Student: The target is a DUF3303 domain-containing protein from an Omnitrophica bacterium.

Target sequence: MWYWLLATAKAHATPETIAAKRHQWVAQGKDGELAKRCRTAQRYVVEGASPTKVLWLLDTDAPDAVQLITDHFGDLWDIEVVQVTPQSMAQAGPK

Starting nanobody, numbered sequentially: DVQLVESGGGLVQPGGSLRLSCAASGDTISGYFLGWYRQAPGKQRELVATITPTGFTDYADSVKGRFTISRDNAKNTVYLQMNSLRPEDTAVYYCNAVDELGPNDYDNYWGQGTLVTVSS

The predicted pose of the binder on its target:
């Protein structure tokens, strides 16, 4: 199943606390735990967003994969979870 | 590759102080995210302190106000000053270095640890 996690930084988050949280995630091996649960796990920074926004794209069947992210980052980020289905541009059809 | 070597551990009485050092070799650590973690017997490894390349520091609540992380990029070394030590601070202390190479692409390095024992 495919998920977008749409994250907006909370008002108290700073560039420094955001960076520290991400590196603590890596140090604690949580990037590996996420990778074991997901066929795809990719983080994107939204360029120029105010407040700061990031996105995660996950392809996973593990119910706890999303929770790894929300438990670690939920103190600094408001996170919306949206289930999605990938489409090719050739298959998206006319609009 | 980066190698990390901790030193400065030992036996100290409650209320005492120690300074831990972690010397890095194999690369310059000026752009690395650095940290100290600790593991008490029968417990999981826990965050103690982290410091960013720009000098921003973050601390576990249990050590805030008592411990200070610092870095000396010229000596390729990170420090942990530990004051007002308590028996619950007894643990093996590990140095950590994280280098971000790109999106979801990190090198993550650990030292072998130095033992701190706080006992009367």
């Amino acid at each position: 199943m495919w998920y977008w996690l749409l994250a907006t930084a909370k008002a108290h988050a700073t560039p420094e606390t955001i960076a520290a949280k991400r590196h603590q995630w890596v140090a604690q091996g949580k990037d590996g735990e996420l990778a074991k649960r997901c066929r795809t796990a990719q983080r994107y920074v939204v360029e120029g967003a105010s407040p700061t926004k990031v996105l995660w794209l996950l392809d996973t069947d593990a119910p706890d994969a999303v929770q790894l992210i929300t438990d670690h980052f939920g103190d600094l980020w408001d996170i919306e979870v949206v289930q999605v289905t990938p489409q090719s541009m050739a298959q998206a059809g006319p609009k | 590759d980066v190698q990390l070597v901790e030193s400065g551990g030992g036996l100290v009485q409650p209320g005492g102080s120690l300074r831990l050092s972690c010397a890095a070799s194999g690369d310059t650590i000026s752009g690395y995210f650095l940290g100290w973690y600790r593991q008490a017997p029968g417990k999981q490894r826990e965050l103690v302190a982290t410091i960013t390349p720009t000098g921003f520091t973050d601390y576990a609540d249990s050590v805030k106000g008592r411990f200070t992380i610092s870095r000396d990029n010229a000596k390729n070394t990170v420090y942990l000053q530990m004051n007002s030590l308590r028996p619950e601070d007894t643990a093996v202390y590990y140095c950590n270095a994280v280098d971000e190479l790109g999106p979801n692409d990190y090198d993550n390095y650990w030292g072998q640890g130095t033992l701190v024992t706080v006992s009367s």

Tutor: Every structure and binding outcome here is a model's prediction, not a measurement.

Student: With that nanobody as the template, how does Phe33Val fare?

Tutor: It ranks far worse. The binder's Phe33, in CDR1, rests against Ala19 and His23 on a target helix. With valine, the model cannot place the binder reliably, perhaps because so short a side chain cannot cover that surface.

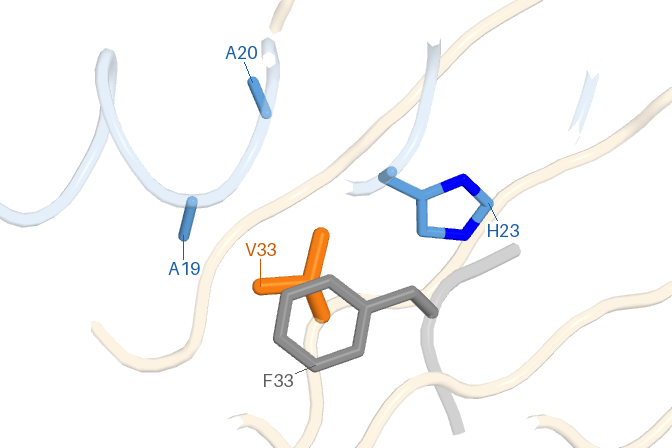
Phe33Val near Ala19, Ala20 and His23, with the old side chain gray, the new one orange and target residues blue. Each close-up shows one of several predicted models, with close polar atoms joined by dashes; the text follows the consensus of the predictions, so the two can differ.

Student: What about Asn108Leu?

Tutor: It is a poorer predicted binder. Asn108, in CDR3, touches the target's Val26 and hydrogen-bonds to its backbone. Leucine's side chain cannot make that bond, which may be why the binding pose becomes uncertain.

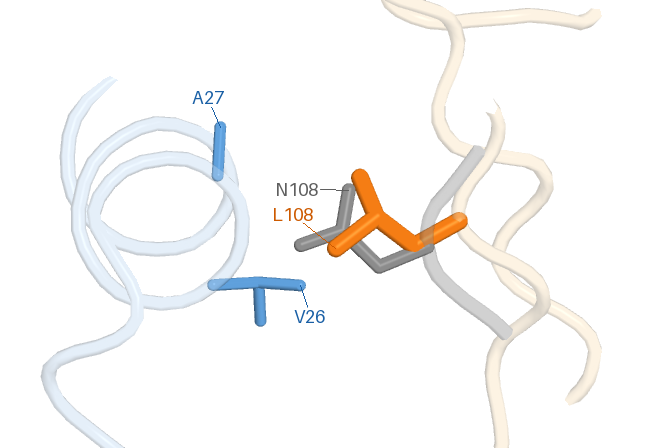
Asn108Leu beside target Val26 and Ala27.

Student: And Phe33Thr?

Tutor: That is expected to hurt badly, and no dependable pose emerges. Threonine is about valine's size, and its hydroxyl apparently cannot replace the ring's contact with target Ala19 and His23.

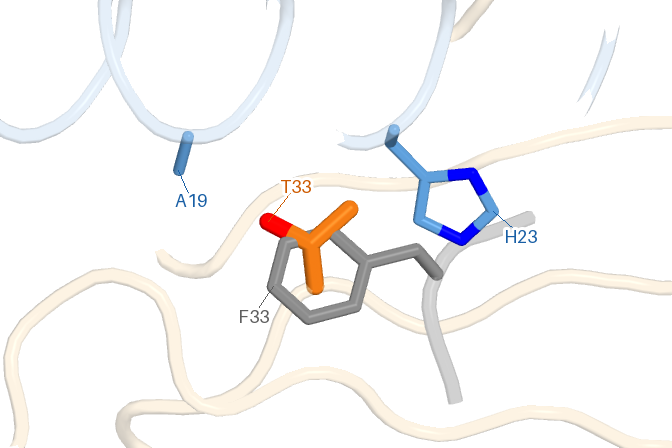
Phe33Thr beside target Ala19 and His23.

Student: What does Pro103Val do?

Tutor: The candidate is far inferior by the score, with no trustworthy placement. Pro103, in CDR3, only grazes the target's Gln42, so contacts don't explain the loss. Branched valine might disturb the loop's shape.

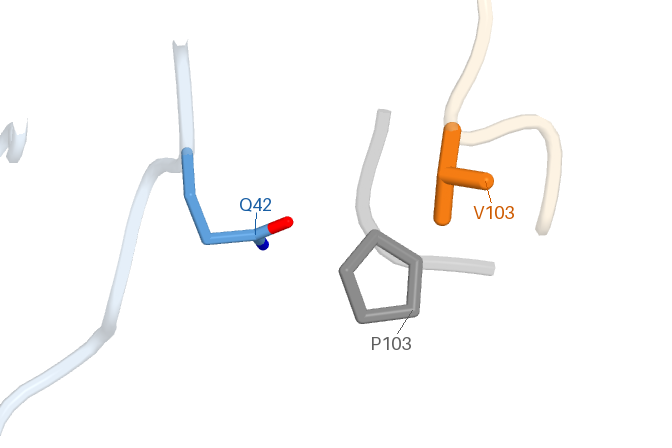
Pro103Val overlaid on the template's pose, near target Gln42.

Student: How about Asn96Arg/Pro103Leu?

Tutor: It ranks much worse, and its pose is unresolved. These CDR3 residues only brush the target, Asn96 at Ala27 and Pro103 at Gln42. Bulky arginine could crowd the interface, or leucine could alter the loop; the pair doesn't tell us which.

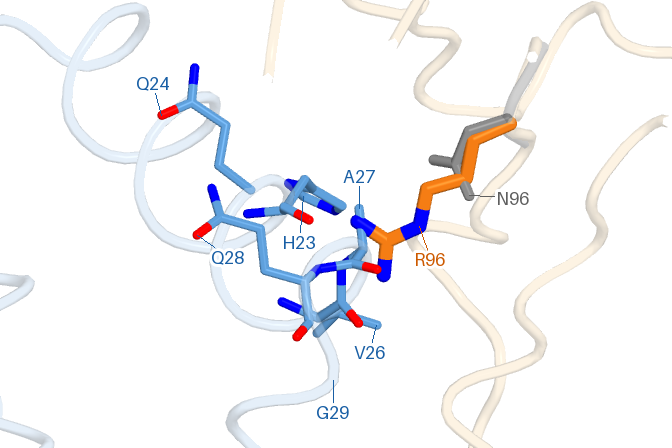
Asn96Arg overlaid on the template's pose, near target His23, Gln24, Ala27 and Gln28.

Student: And Phe33Tyr/Tyr106Val?

Tutor: By the model, it is less likely to bind, and its position is uncertain. Tyrosine keeps a ring at 33. Valine, though, removes the CDR3 tyrosine that hydrogen-bonds to target Arg22 and lies against Val26. Either mutation could be responsible.

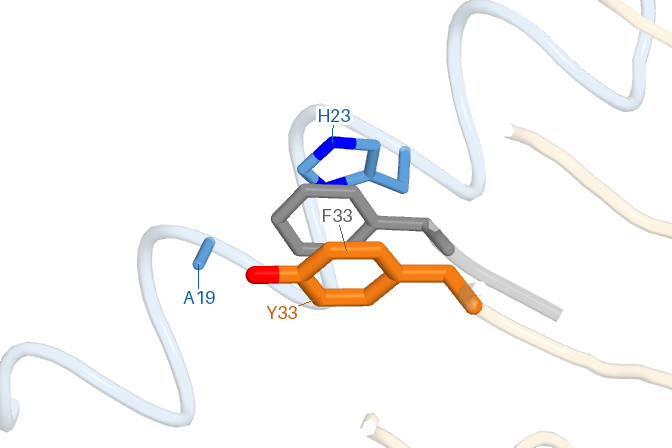
Phe33Tyr beside target Ala19 and His23.

Student: What happens with Phe33Met/Glu100Arg?

Tutor: It is a much poorer predicted binder, without a convincing pose. The ring against target Ala19 and His23 becomes a flexible chain. Meanwhile Glu100, in CDR3, gives up its salt bridge to target Arg22 and takes a like charge. Both changes plausibly hurt.

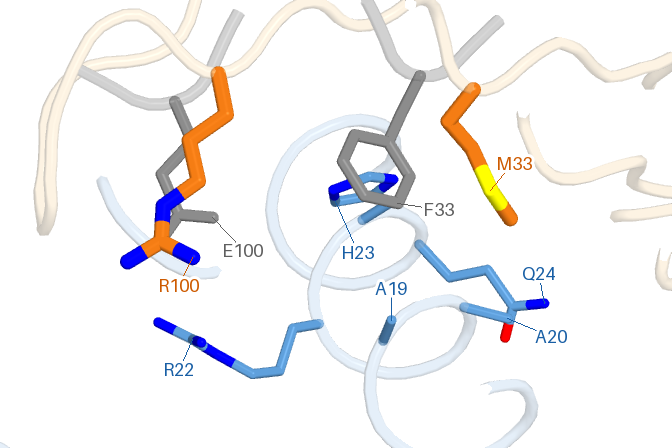
Phe33Met/Glu100Arg near target Ala19, Arg22 and His23.

Student: What about Pro103Gly?

Tutor: It ranks about level, so the template stays. The faint contact with target Gln42 disappears, and the binder's Tyr106 gains contact with His23. Proline is evidently dispensable. Glycine may allow a backbone shape that valine resists.

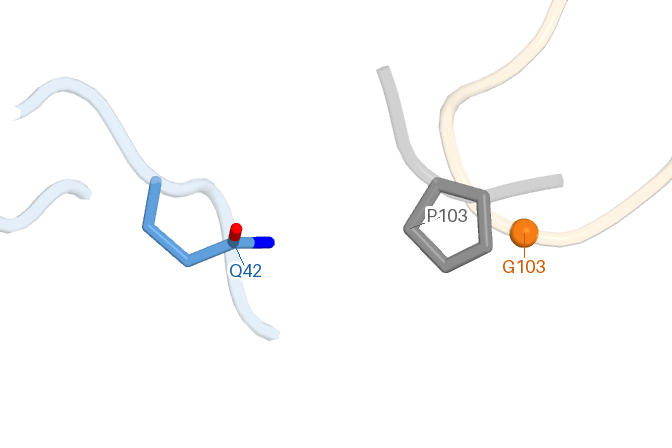
Pro103Gly near target Gln42.

Student: How does Val98Asn/Tyr106Met do?

Tutor: It is expected to hurt greatly, and the model settles on no clear pose. Val98, in CDR3, nestles against target His23, Val26 and Ala27, a largely nonpolar patch that probably suits asparagine poorly. Methionine also lacks the hydroxyl Tyr106 offers to Arg22. Their effects can't be separated.

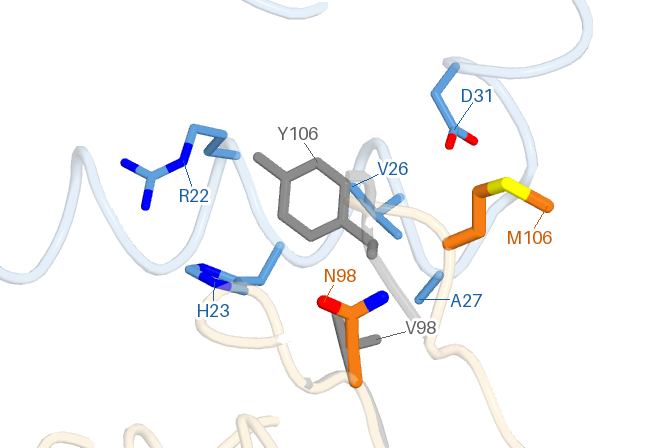
Val98Asn/Tyr106Met overlaid on the template's pose, near target Arg22, His23, Val26 and Ala27.

Student: And Phe56Val/Tyr106Gly?

Tutor: This one ranks far worse, with no reliable placement. Phe56, in CDR2, covers target Glu16, Thr17 and Ala20, while Tyr106 meets Arg22 and Val26. Removing both rings probably strips away too much contact surface.

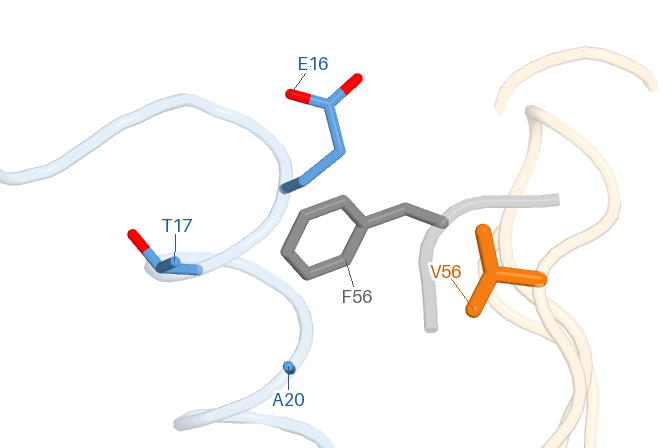
Phe56Val beside target Glu16, Thr17 and Ala20.

Student: What does Asn104Leu do?

Tutor: By the score, it roughly ties the template and is not kept. Asn104, in CDR3, only skims target Ala41, Gln42 and Arg43, so there seems little to lose. Leucine makes no lasting contact, while Tyr106 picks up target His23.

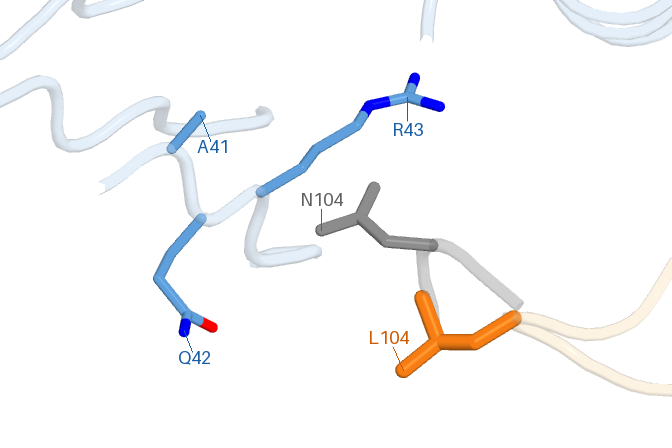
Asn104Leu near target Ala41, Gln42 and Arg43.

Student: How about Asn104Asp/Asn108His?

Tutor: That candidate is much less likely to bind, by the model, and its pose is doubtful. Aspartate adds charge at the interface's edge, and histidine replaces the amide bonded to target Val26's backbone. The single mutations make me suspect 108, but neither substitution here is tested alone.

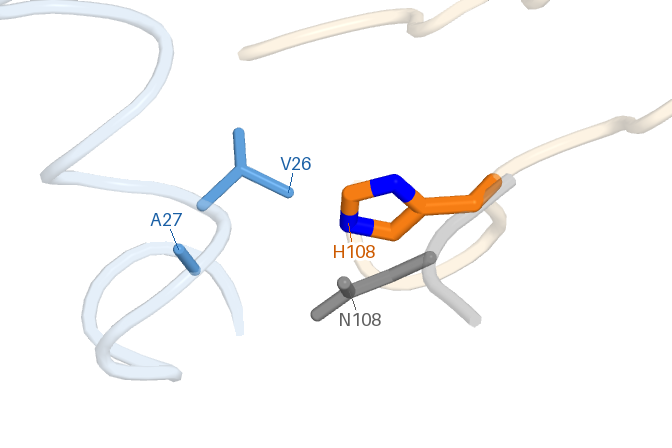
Asn108His beside target Val26 and Ala27.

Student: And Tyr106Phe/Asn108Tyr?

Tutor: It is far inferior by the score and cannot be placed with confidence. Phenylalanine lacks the hydroxyl that bonds to target Arg22, and tyrosine puts a large ring where a small amide meets Val26's backbone. Lost bonds or crowding could explain it.

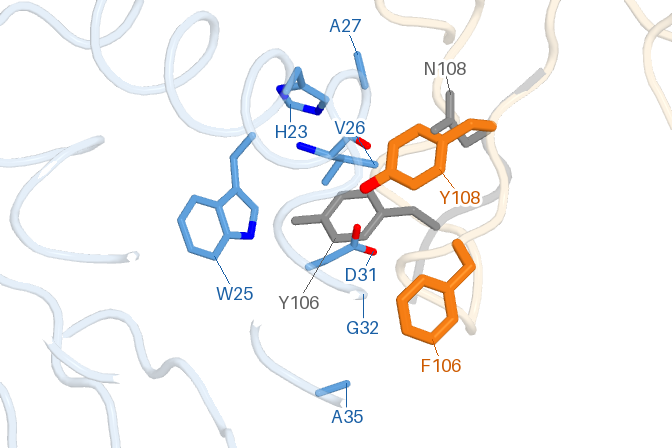
Tyr106Phe/Asn108Tyr overlaid on the template's pose, near target His23, Val26 and Ala27.

Student: What about Phe33Leu?

Tutor: It ranks far worse, again without a dependable pose. Leucine is larger than valine and still nonpolar, yet it doesn't substitute either. That suggests target Ala19 and His23 favor a broad, flat ring over mere greasiness.

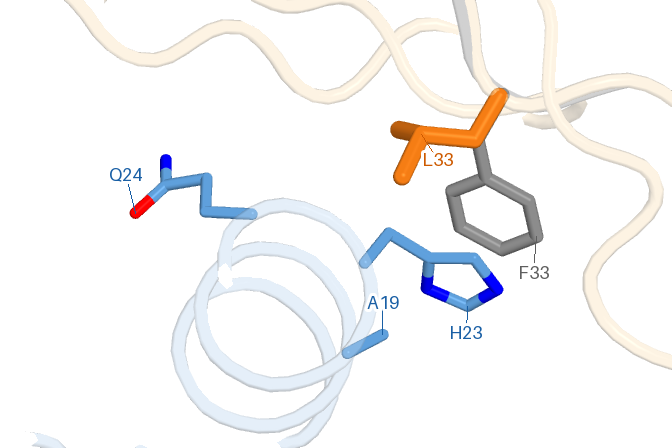
Phe33Leu overlaid on the template's pose, near target Ala19, His23 and Gln24.

Student: How does Phe56Tyr/Leu101Val fare?

Tutor: It is a far better predicted binder and becomes the template. Tyr56 covers the same target residues as phenylalanine, Glu16, Thr17 and Ala20. Position 101, in CDR3, has no lasting contact before or after.

The contacts change elsewhere. Phe33 trades target Ala19 for Ala20 and Gln24, and target Arg22 loses its salt bridge with Glu100 but gains a hydrogen bond from Asn104. The binder may sit more comfortably, but these contacts don't clearly explain the gain, and neither mutation can take sole credit.

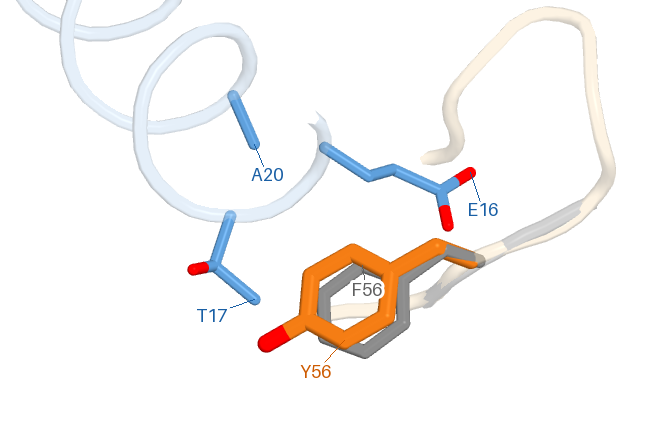
Phe56Tyr beside target Glu16, Thr17 and Ala20, with the old binder overlaid on the new pose.

Student: On that template, what does Phe33Gly/Thr50Leu do?

Tutor: It ranks much worse. Phe33 lies against target Ala20, His23 and Gln24, whereas glycine just grazes His23. Leu50, in CDR2, touches Ala20 and Gln24 but loses threonine's hydrogen bond to Gln24, and the binder's Asp58 loses its bond there too. New contacts from Asn108 to target Val26 and from Trp110 to Ala27 apparently cannot compensate.

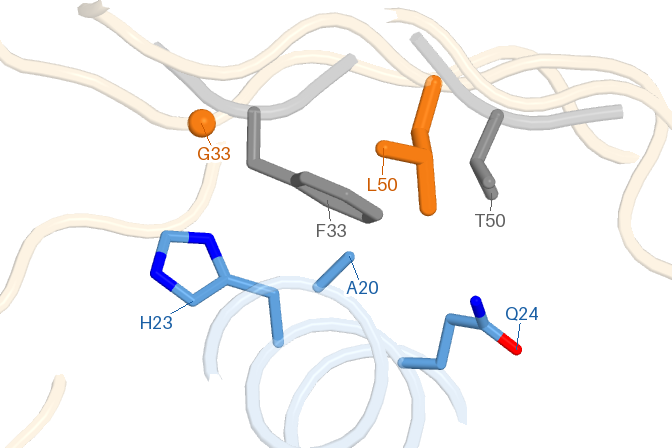
Phe33Gly/Thr50Leu beside target Ala20, His23 and Gln24.

Student: And Thr54Ser?

Tutor: It is expected to make little difference, so the template keeps threonine. Both residues hydrogen-bond from CDR2 to target Glu16, suggesting that the methyl group adds little.

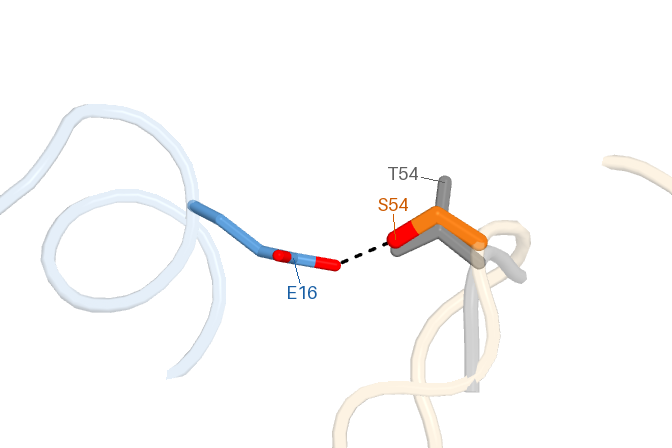
Thr54Ser beside target Glu16.

Student: What about Thr52Asn?

Tutor: It is superior by the score and becomes the template. Thr52, in CDR2, hydrogen-bonds to target Glu16, and asparagine bonds to that residue's backbone instead. Phe33 also regains target Ala19 while leaving Ala20 and Gln24. The longer amide may anchor this end of the helix better.

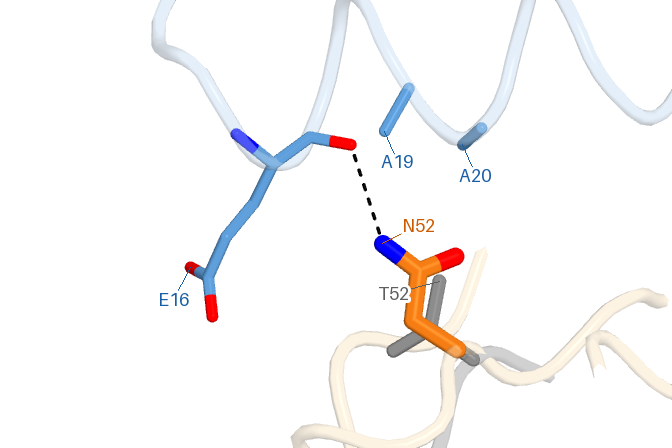
Thr52Asn near target Glu16, Ala19 and Ala20.

Student: Which design is best overall?

Tutor: That one, carrying Thr52Asn/Phe56Tyr/Leu101Val. It ranks far better than the start, though the predicted interface is only moderately confident.

Final sequence: DVQLVESGGGLVQPGGSLRLSCAASGDTISGYFLGWYRQAPGKQRELVATINPTGYTDYADSVKGRFTISRDNAKNTVYLQMNSLRPEDTAVYYCNAVDEVGPNDYDNYWGQGTLVTVSS

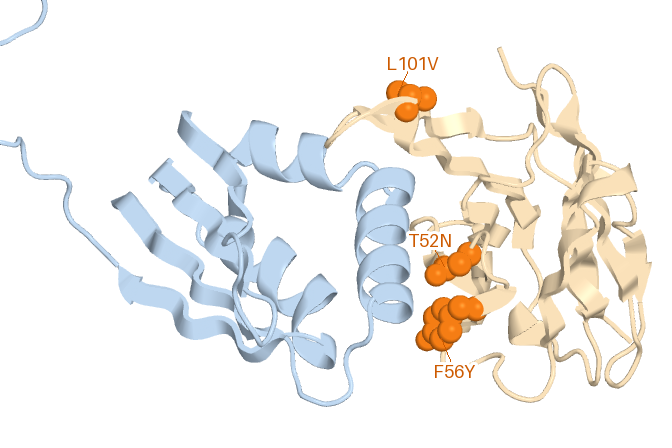
The final complex, with the target pale blue, the binder pale orange and side chains that differ from the start as orange spheres.

Student: So what does this target want from a binder?

Tutor: The predictions favor covering its helical face from Glu16 to Gln28 with rings and nonpolar side chains, anchored by hydrogen bonds. The best-supported choice is the binder's Phe33 against target Ala19 and His23. Tyr56 covers Glu16, Thr17 and Ala20, while Val98 and Tyr106 meet His23 and Val26, though evidence for these comes from paired mutations. Framework residues Tyr37, Leu47 and Trp110 add contact around target Gln24, Ala27 and Gln28.

For polar anchors, the model favors Asn52 and a small hydroxyl at 54 for target Glu16, and Asn108 for the backbone of Val26 and Ala27. The best design also bonds Thr50 and Asp58 to target Gln24, and Asn104 to Arg22.

The predictions argue against valine, threonine or leucine at binder position 33, valine at 103 and leucine at 108. More tentatively, they discourage shrinking the rings at 56 and 106, putting a ring at 108, or facing target Arg22 with a positive charge.